User: The target is a NUDIX domain protein from Pyrodictium. Its site is a surface formed by a helix, strands and neighboring loops, and the binder is a 63-residue minibinder.

Target sequence: MTPREAAECLSRAALQTGGSGYAAAVNLVLVYRPWPGLVVVERPARLHDPWGGDTVLPGGRLKPGEDPVTAALRETTEEACIPLDCLEPVGVIGAVEPRNAPWLRVAVVASLLRSSHCLERLHDCRGPETAWAGILGLPCRLETTPQMHPRRGVVVEGYRDWYGTLVWGMTLRAIRLLHTRLEQCGLCSTRE

Starting binder: MEELIKELEEAAREFLKEIIELLKKSDGLTEEEVEEKLKKARHKFGKKVIKIGMKIEKEEEEE

In silico complex, binder last:
């Protein structure tokens, strides 16, 4: 799968994705060199936040009157230290909802990265919402398994890449949405 | 391009070596301490991966 093929596929999905009423947005920032992946951030540990330390997509709440693509780009520059002119948004390719707040529709935005040099500051990015930023490795076949969450003491359905980075919950559902869209275009589809 | 592939292989070998050393020393560590050391190793490897990706892209531009 090439970046051009992915962009064409996701653009078709974005044209078919309608609606409004998004409370927040997340950004699937596709990376291709040296291999396919997504930009992710780790939330800082906080005293009363059992989700602190989880790996998530860049994103956040929409500001009043803000469209979800603008929100996704803004949050990405803030949380992953990627310059805005490095991001080429494709559009909203679908929505996900947190299980504990299903009324909060989250737009899943997809973006291409214009150049690998745009990631130069990624691993040194720090901020109020970012303890770590990095790349989640993504094979075309996303296999999920039961995983012990390292800080919650519970088993979750999760994906762990070859680096050992765990994603689960809403983040995992957003990534599954990406794979569904790519498969609908005949990309990354290997039927068993 | 062959040199960049070797550079990537060396980075991956260094990462694996760090993981193996962590496993050998994990007896006296909590799960949290192990996770933090793993994240640090992953971060170090990820920085090398990004730099190698930039070099690959530059060579593709130069043909």
């Amino acid at each position: 799968m090439t970046p051009r093929e992915a962009a064409e596929c996701l653009s078709r999905a974005a044209l078919q994705t309608g609606g409004s009423g998004y409370a927040a947005a997340v950004n699937l920032v596709l990376v291709y060199r040296p291999w396919p992946g997504l930009v992710v951030v780790e939330r800082p540990a906080r005293l009363h936040d059992p989700w602190g330390g989880d790996t998530v997509l860049p994103g956040g709440r929409l500001k009043p009157g803000e469209d979800p693509v603008t929100a996704a780009l803004r949050e990405t520059t803030e949380e992953a230290c990627i310059p805005l002119d490095c991001l080429e948004p494709v559009g909203v390719i679908g929505a996900v909802e947190p299980r504990n707040a299903p009324w909060l529709r989250v737009a899943v935005v997809a973006s291409l990265l214009r150049s690998s040099h745009c990631l130069e500051r990624l691993h040194d990015c720090r901020g109020p919402e970012t303890a770590w930023a990095g790349i989640l490795g993504l094979p075309c076949r996303l296999e999920t398994t039961p995983q012990m969450h390292p800080r919650r003491g519970v088993v979750v359905e999760g994906y762990r890449d070859w680096y050992g980075t765990l994603v689960w919950g809403m983040t995992l559902r957003a990534i599954r949405l990406l794979h569904t869209r790519l498969e609908q275009c005949g990309l990354c589809s290997t039927r068993e | 391009m062959e040199e960049l592939i070797k550079e990537l292989e060396e980075a991956a070998r260094e990462f694996l070596k760090e993981i193996i050393e962590l496993l050998k020393k994990s007896d006296g560590l909590t799960e949290e301490e192990v996770e933090e050391k793993l994240k640090k190793a992953r971060h170090k490897f990820g920085k090398k991966v990004i730099k190698i990706g930039m070099k690959i892209e530059k060579e593709e531009e130069e043909e």

What are the comparisons based on?

Reply: All structures and binding outcomes here are computed predictions, with no experimental measurement behind them. Each design is built on and compared with the best so far, called the reference.

User: What does E60->N do, in the binder's second helix?

Reply: The starting binder has no reliable placement on the target, so E60 has no assignable partners. The design ranks worse. It also lacks a reliable placement, leaving the drop unexplained, and the start remains the reference.

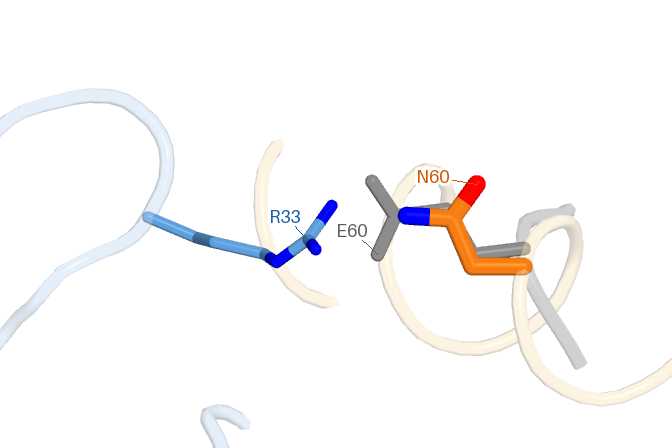
E60->N is shown near target R33, with the old side chain gray, the new one orange and the target blue. In every panel, a dashed line is a polar contact in that particular model; the description keeps to bonds found in a majority of the models.

User: And E35->N, in the same helix?

Reply: The partners of E35 are equally uncertain. Computed binding stays about level. The binder still has no settled position, and the mutation is not kept.

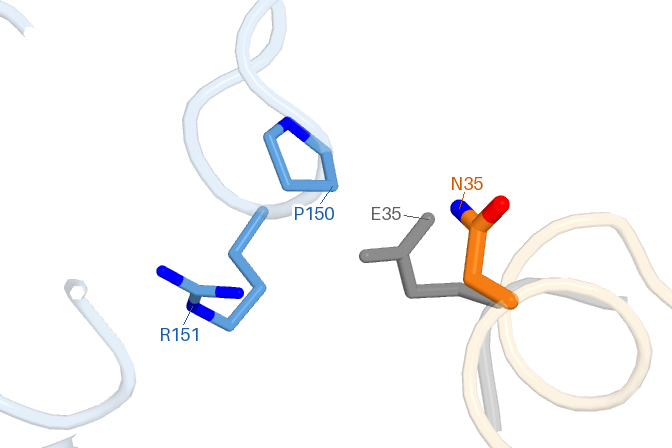
E35->N is shown with target P150 and R151.

User: What about I20->A/L23->E, in the first helix?

Reply: Neither old residue can be placed against the target. The pair is predicted to boost binding and becomes the reference. The binder now adopts a defined position, yet neither A20 nor E23 consistently touches the target. Any benefit of replacing these large hydrophobic side chains is presumably indirect, and their contributions cannot be separated.

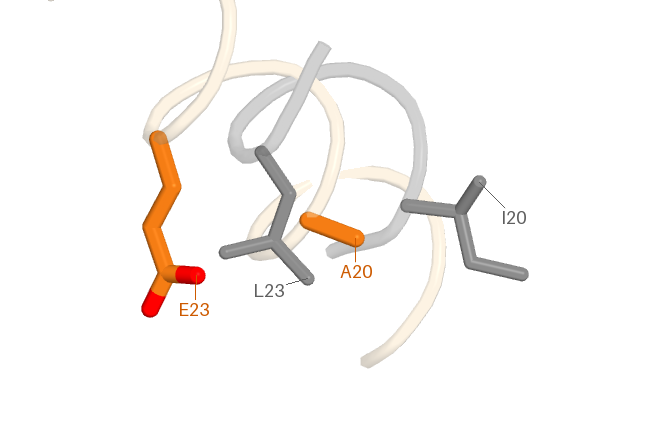
I20->A/L23->E is shown, with no target residue near enough to draw.

User: Binder F45, in the second helix, rests against target W35 and Y163. How does F45->L fare?

Reply: It underperforms in silico, so F45 stays. L45 reaches target Y163 but not W35. Elsewhere, binder R42 loses its salt bridge to target E42 and trades target W132 for Y163. Leucine is probably too small to span two aromatic side chains as phenylalanine does.

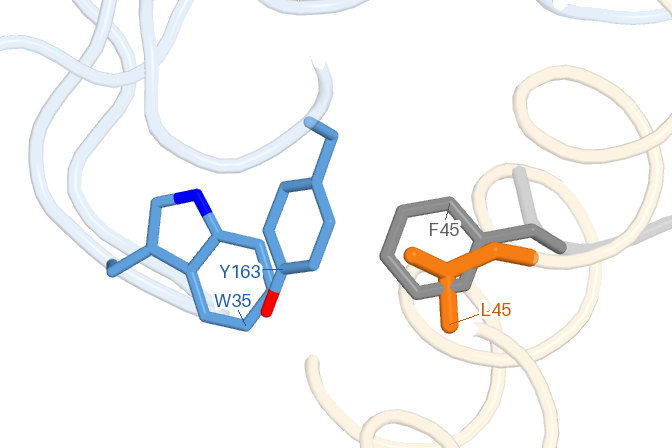
F45->L appears with target W35 and Y163.

User: Next door, binder G46 only grazes target H123. What happens with G46->I?

Reply: Computed binding goes up, making this the reference. I46 lies against target W132 and Y163, and the binder shifts, bringing its E35 onto target P150 while its H43 loses a hydrogen bond to target D124. Isoleucine likely fills space beside the aromatic rings that glycine leaves empty, and may also steady the helix.

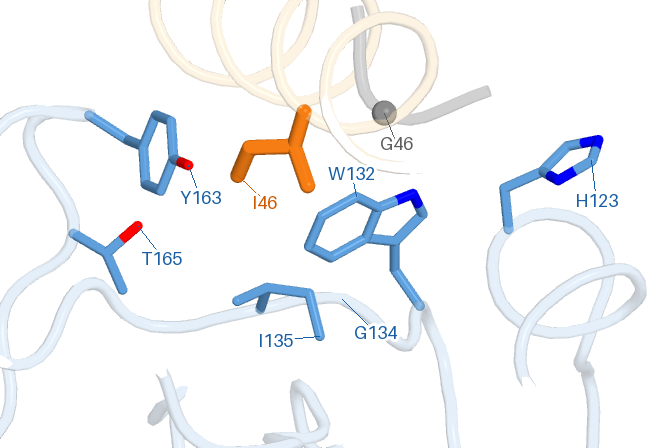
G46->I is shown among target residues including H123, W132 and Y163.

User: Binder F15 touches target Y163, binder K47 touches target H123, and binder G53 skims target R33, P34 and S116. What comes of F15->L/K47->Y/G53->K?

Reply: The design ranks far worse and is dropped. It has no dependable position from which to read contacts. Losing a ring at 15 or adding bulk at 47 or 53 could each be responsible.

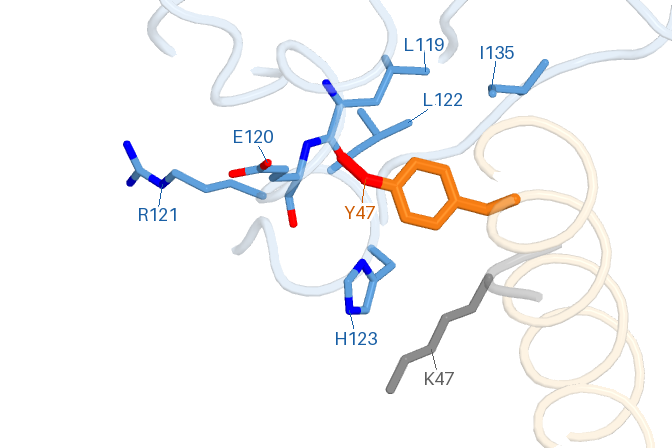
K47->Y is shown with target residues including L119, H123 and I135.

User: How about A12->I/L16->F/E57->Q?

Reply: In the reference, first-helix A12 and L16 make no lasting target contact, while second-helix E57 hydrogen-bonds to target S115 and S116. This design outperforms the reference in silico and replaces it. I12 meets target W35 and W162, F16 meets W162, and binder F45 now reaches both tryptophans. Q57 gives up the hydrogen bonds and leans on target R33 and S116. A larger hydrophobic cluster plausibly explains the gain, though no single mutation can be credited.

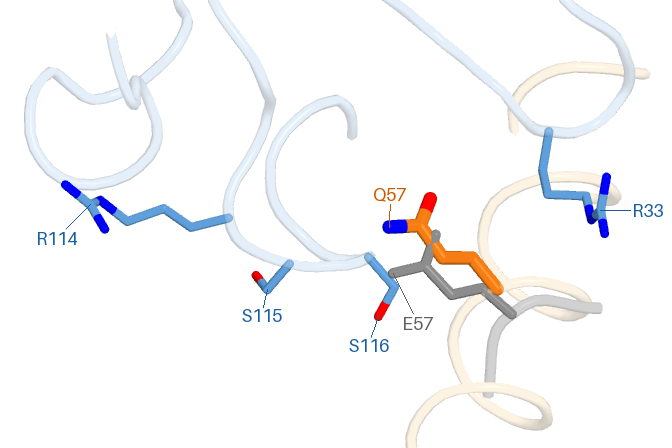
E57->Q appears with target R33, R114, S115 and S116.

User: Binder E35 sits against target P150, binder I50 against target I135, and binder M54 against target L119 and E120. What does E35->M/I50->V/M54->Q do?

Reply: It is predicted to diminish binding sharply, so the reference stands. M35 hardly reaches target P150, V50 touches target L119, H123 and I135, and Q54 keeps target L119 while hydrogen-bonding to the S116 backbone. Less hydrophobic bulk at 50 and 54 may be the cost, but the three changes are confounded.

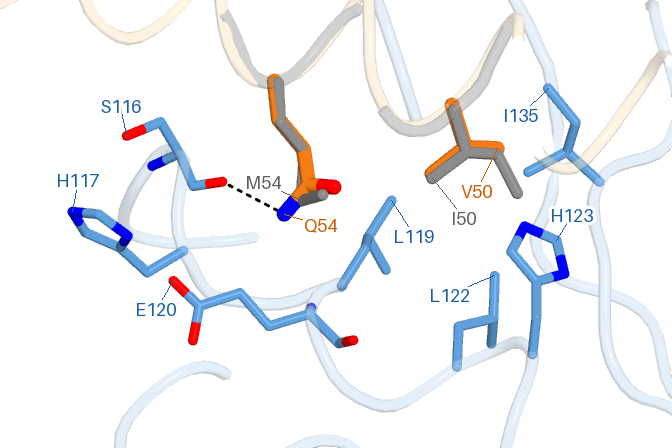
I50->V/M54->Q is shown with target residues including S116, L119, H123 and I135.

User: And H43->Y/Q57->H/E61->N?

Reply: Binder H43 hydrogen-bonds to target E42 and touches W132, Q57 lies against target R33 and S116, and E61 hydrogen-bonds to the side chain and backbone of target S116. Computed binding falls steeply, and none is kept. No trustworthy placement remains. Disturbed hydrogen bonds at two separate points along the helix are a possible cause.

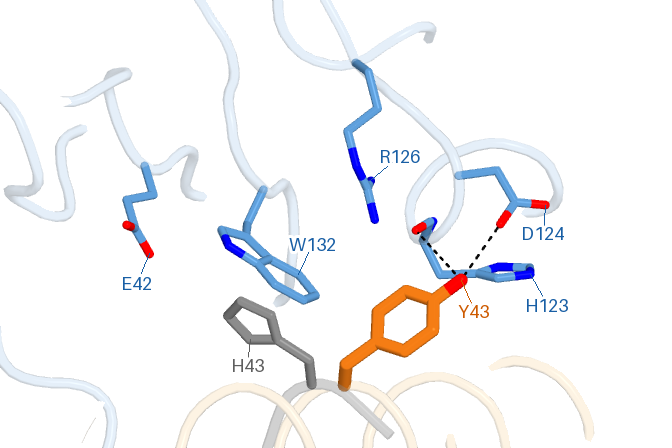
H43->Y is shown with target E42, H123, D124, R126 and W132.

User: What does M54->R do alone, where methionine contacts target L119 and E120?

Reply: It ranks far worse, so M54 stays. R54 keeps both neighbors, adding a salt bridge to target E120 and a hydrogen bond to the S116 backbone, while binder F45 loses target W35. As with glutamine here, the new polar contacts may not repay the cost of taking a polar group out of water beside a leucine.

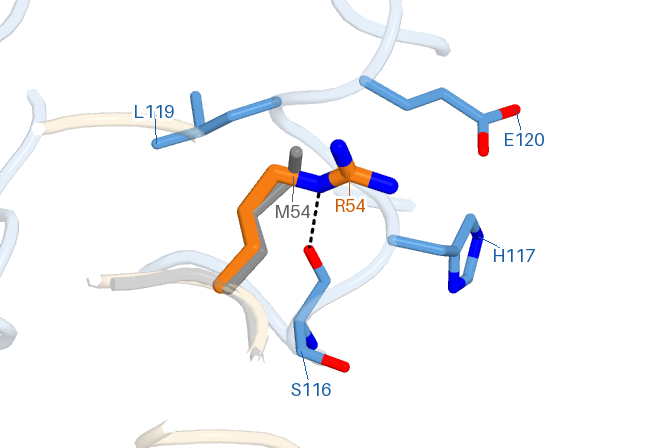
M54->R appears with target S116, H117, L119 and E120.

User: Binder R42 lies on target Y163 and G164, close to the positive target R160, and binder E61 bonds to target S116. What about R42->E/E61->V?

Reply: The pair underperforms heavily in silico and is set aside. The binder can no longer be placed with confidence. Reversing the charge might ease repulsion from target R160, but valine cannot form side-chain hydrogen bonds and glutamate may cover target Y163 less well. Either could account for the loss.

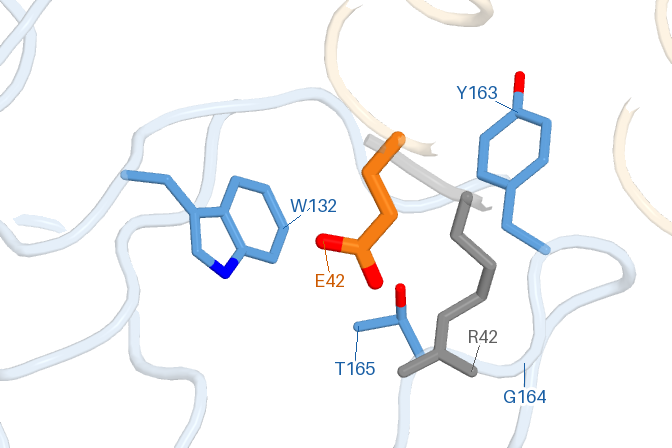
R42->E is shown with target W132, Y163, G164 and T165.

User: Binder G53 brushes target R33 and P34, and binder I56 rests on that same arginine. How does G53->A/I56->D compare?

Reply: Computed binding goes down a long way, leaving the reference unchanged. A53 touches target R33 and D56 forms a salt bridge with it. However, binder I12, I50 and M54 lose target W35, I135 and L119 respectively, although the latter two find other neighbors. The changes near target R33 may nudge the binder out of its hydrophobic fit.

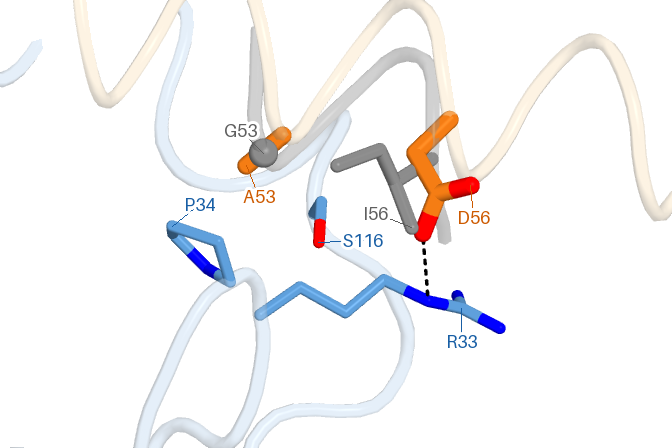
G53->A/I56->D appears with target R33, P34 and S116.

User: What follows from F15->E/F45->R/Q57->R?

Reply: Binder F15 contacts target Y163, F45 contacts target W35, W162 and Y163, and Q57 contacts target R33 and S116. These mutations are predicted to diminish binding greatly and are not carried forward. No clear binding position emerges. Charges probably suit the aromatic patch poorly, and binder R57 might also repel target R33.

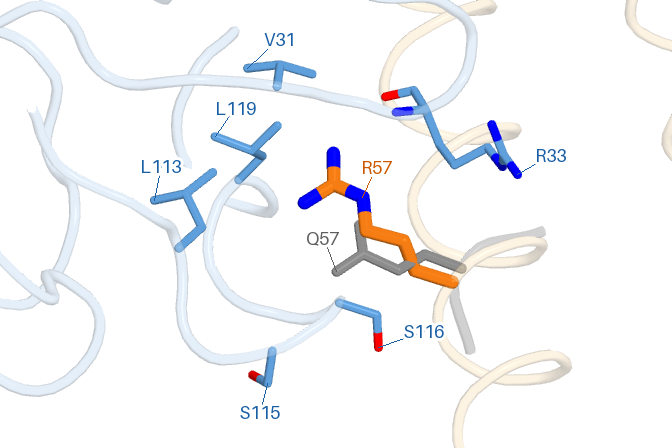
Q57->R is overlaid on the reference's pose, with target residues including R33, S115 and S116.

User: And R42->S/K58->Y/E61->L?

Reply: Binder R42 covers target Y163 and G164, K58 just reaches target S116, and E61 hydrogen-bonds to that serine. The design ranks far worse, and the reference holds. Its placement is unresolved, as with the asparagine and valine replacements of E61. That suggests the glutamate's hydrogen bonds matter, although other mutations accompany each replacement.

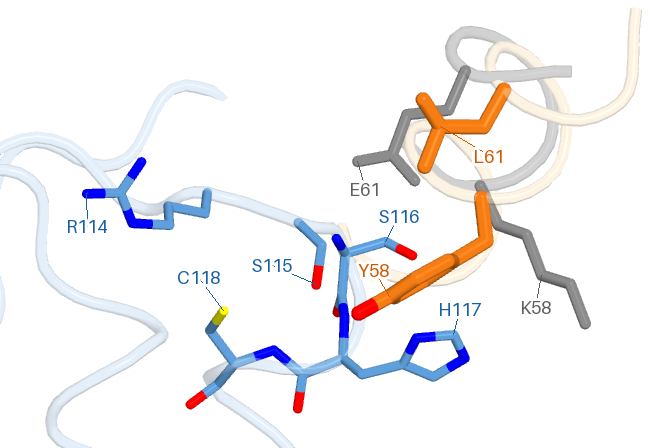
K58->Y/E61->L is overlaid on the reference's pose, beside target R114 through C118.

User: What about R42->Q/F45->V, where both old residues touch target Y163 and F45 also meets target W35 and W162?

Reply: It underperforms in silico and is not adopted. Q42 hydrogen-bonds to the backbone of target Y163 and G164, and binder E35 and K39 gain salt bridges to target R151 and E42 respectively. V45 retains only target Y163. Losing the tryptophans likely outweighs the polar gains, consistent with F45->L alone.

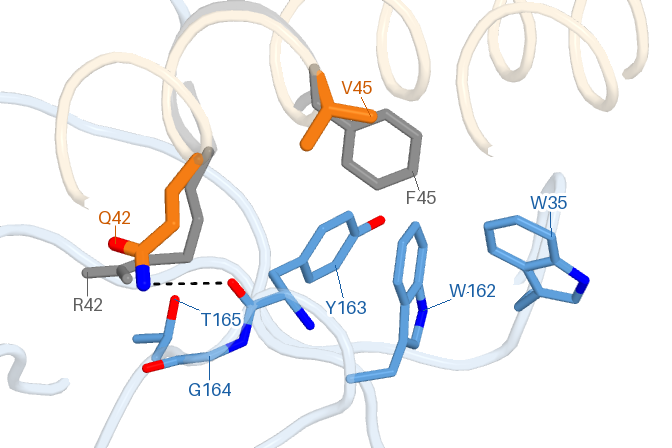
R42->Q/F45->V is shown with target W35, W162, Y163, G164 and T165.

User: Which design is best overall?

Reply: The one carrying A12->I/L16->F/I20->A/L23->E/G46->I/E57->Q. It ranks far better than the start and has a confidently predicted interface.

Final binder: MEELIKELEEAIREFFKEIAELEKKSDGLTEEEVEEKLKKARHKFIKKVIKIGMKIQKEEEEE

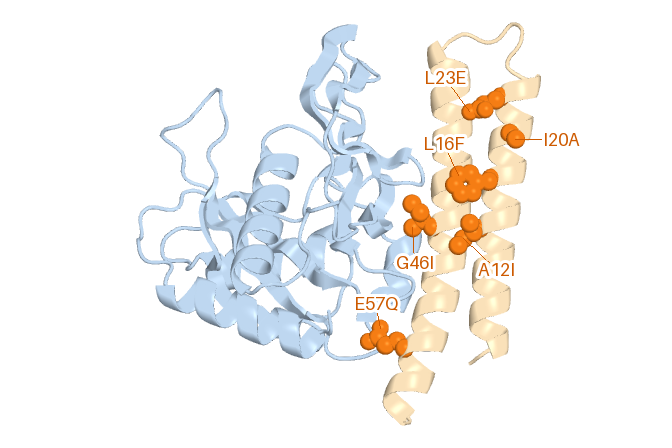
The whole final complex shows the target in pale blue and the binder in pale orange, with side chains that differ from the start as orange spheres.

User: So what does this target want from a binder?

Reply: The predictions favor hydrophobic cover for target W35, W132, W162 and Y163. Single mutations support an aromatic ring at binder position 45 and isoleucine over glycine at 46. Binder L8, I12, F15, F16 and V49 complete that cluster, while nonpolar I50 and M54 extend it to target I135 and L119.

Around this core, the favored design keeps polar partners: binder H43 with target E42, binder E60 with target R33, and binder E61 with target S116. The long side chain of binder R42 lies on target Y163. Their individual importance is less certain.

The predictions argue against shrinking F45, putting charged or polar groups at 15, 45 or 54, and enlarging G53 while making 56 acidic. Added salt bridges do not rescue computed binding in the designs that lose hydrophobic contact with the target's tryptophans.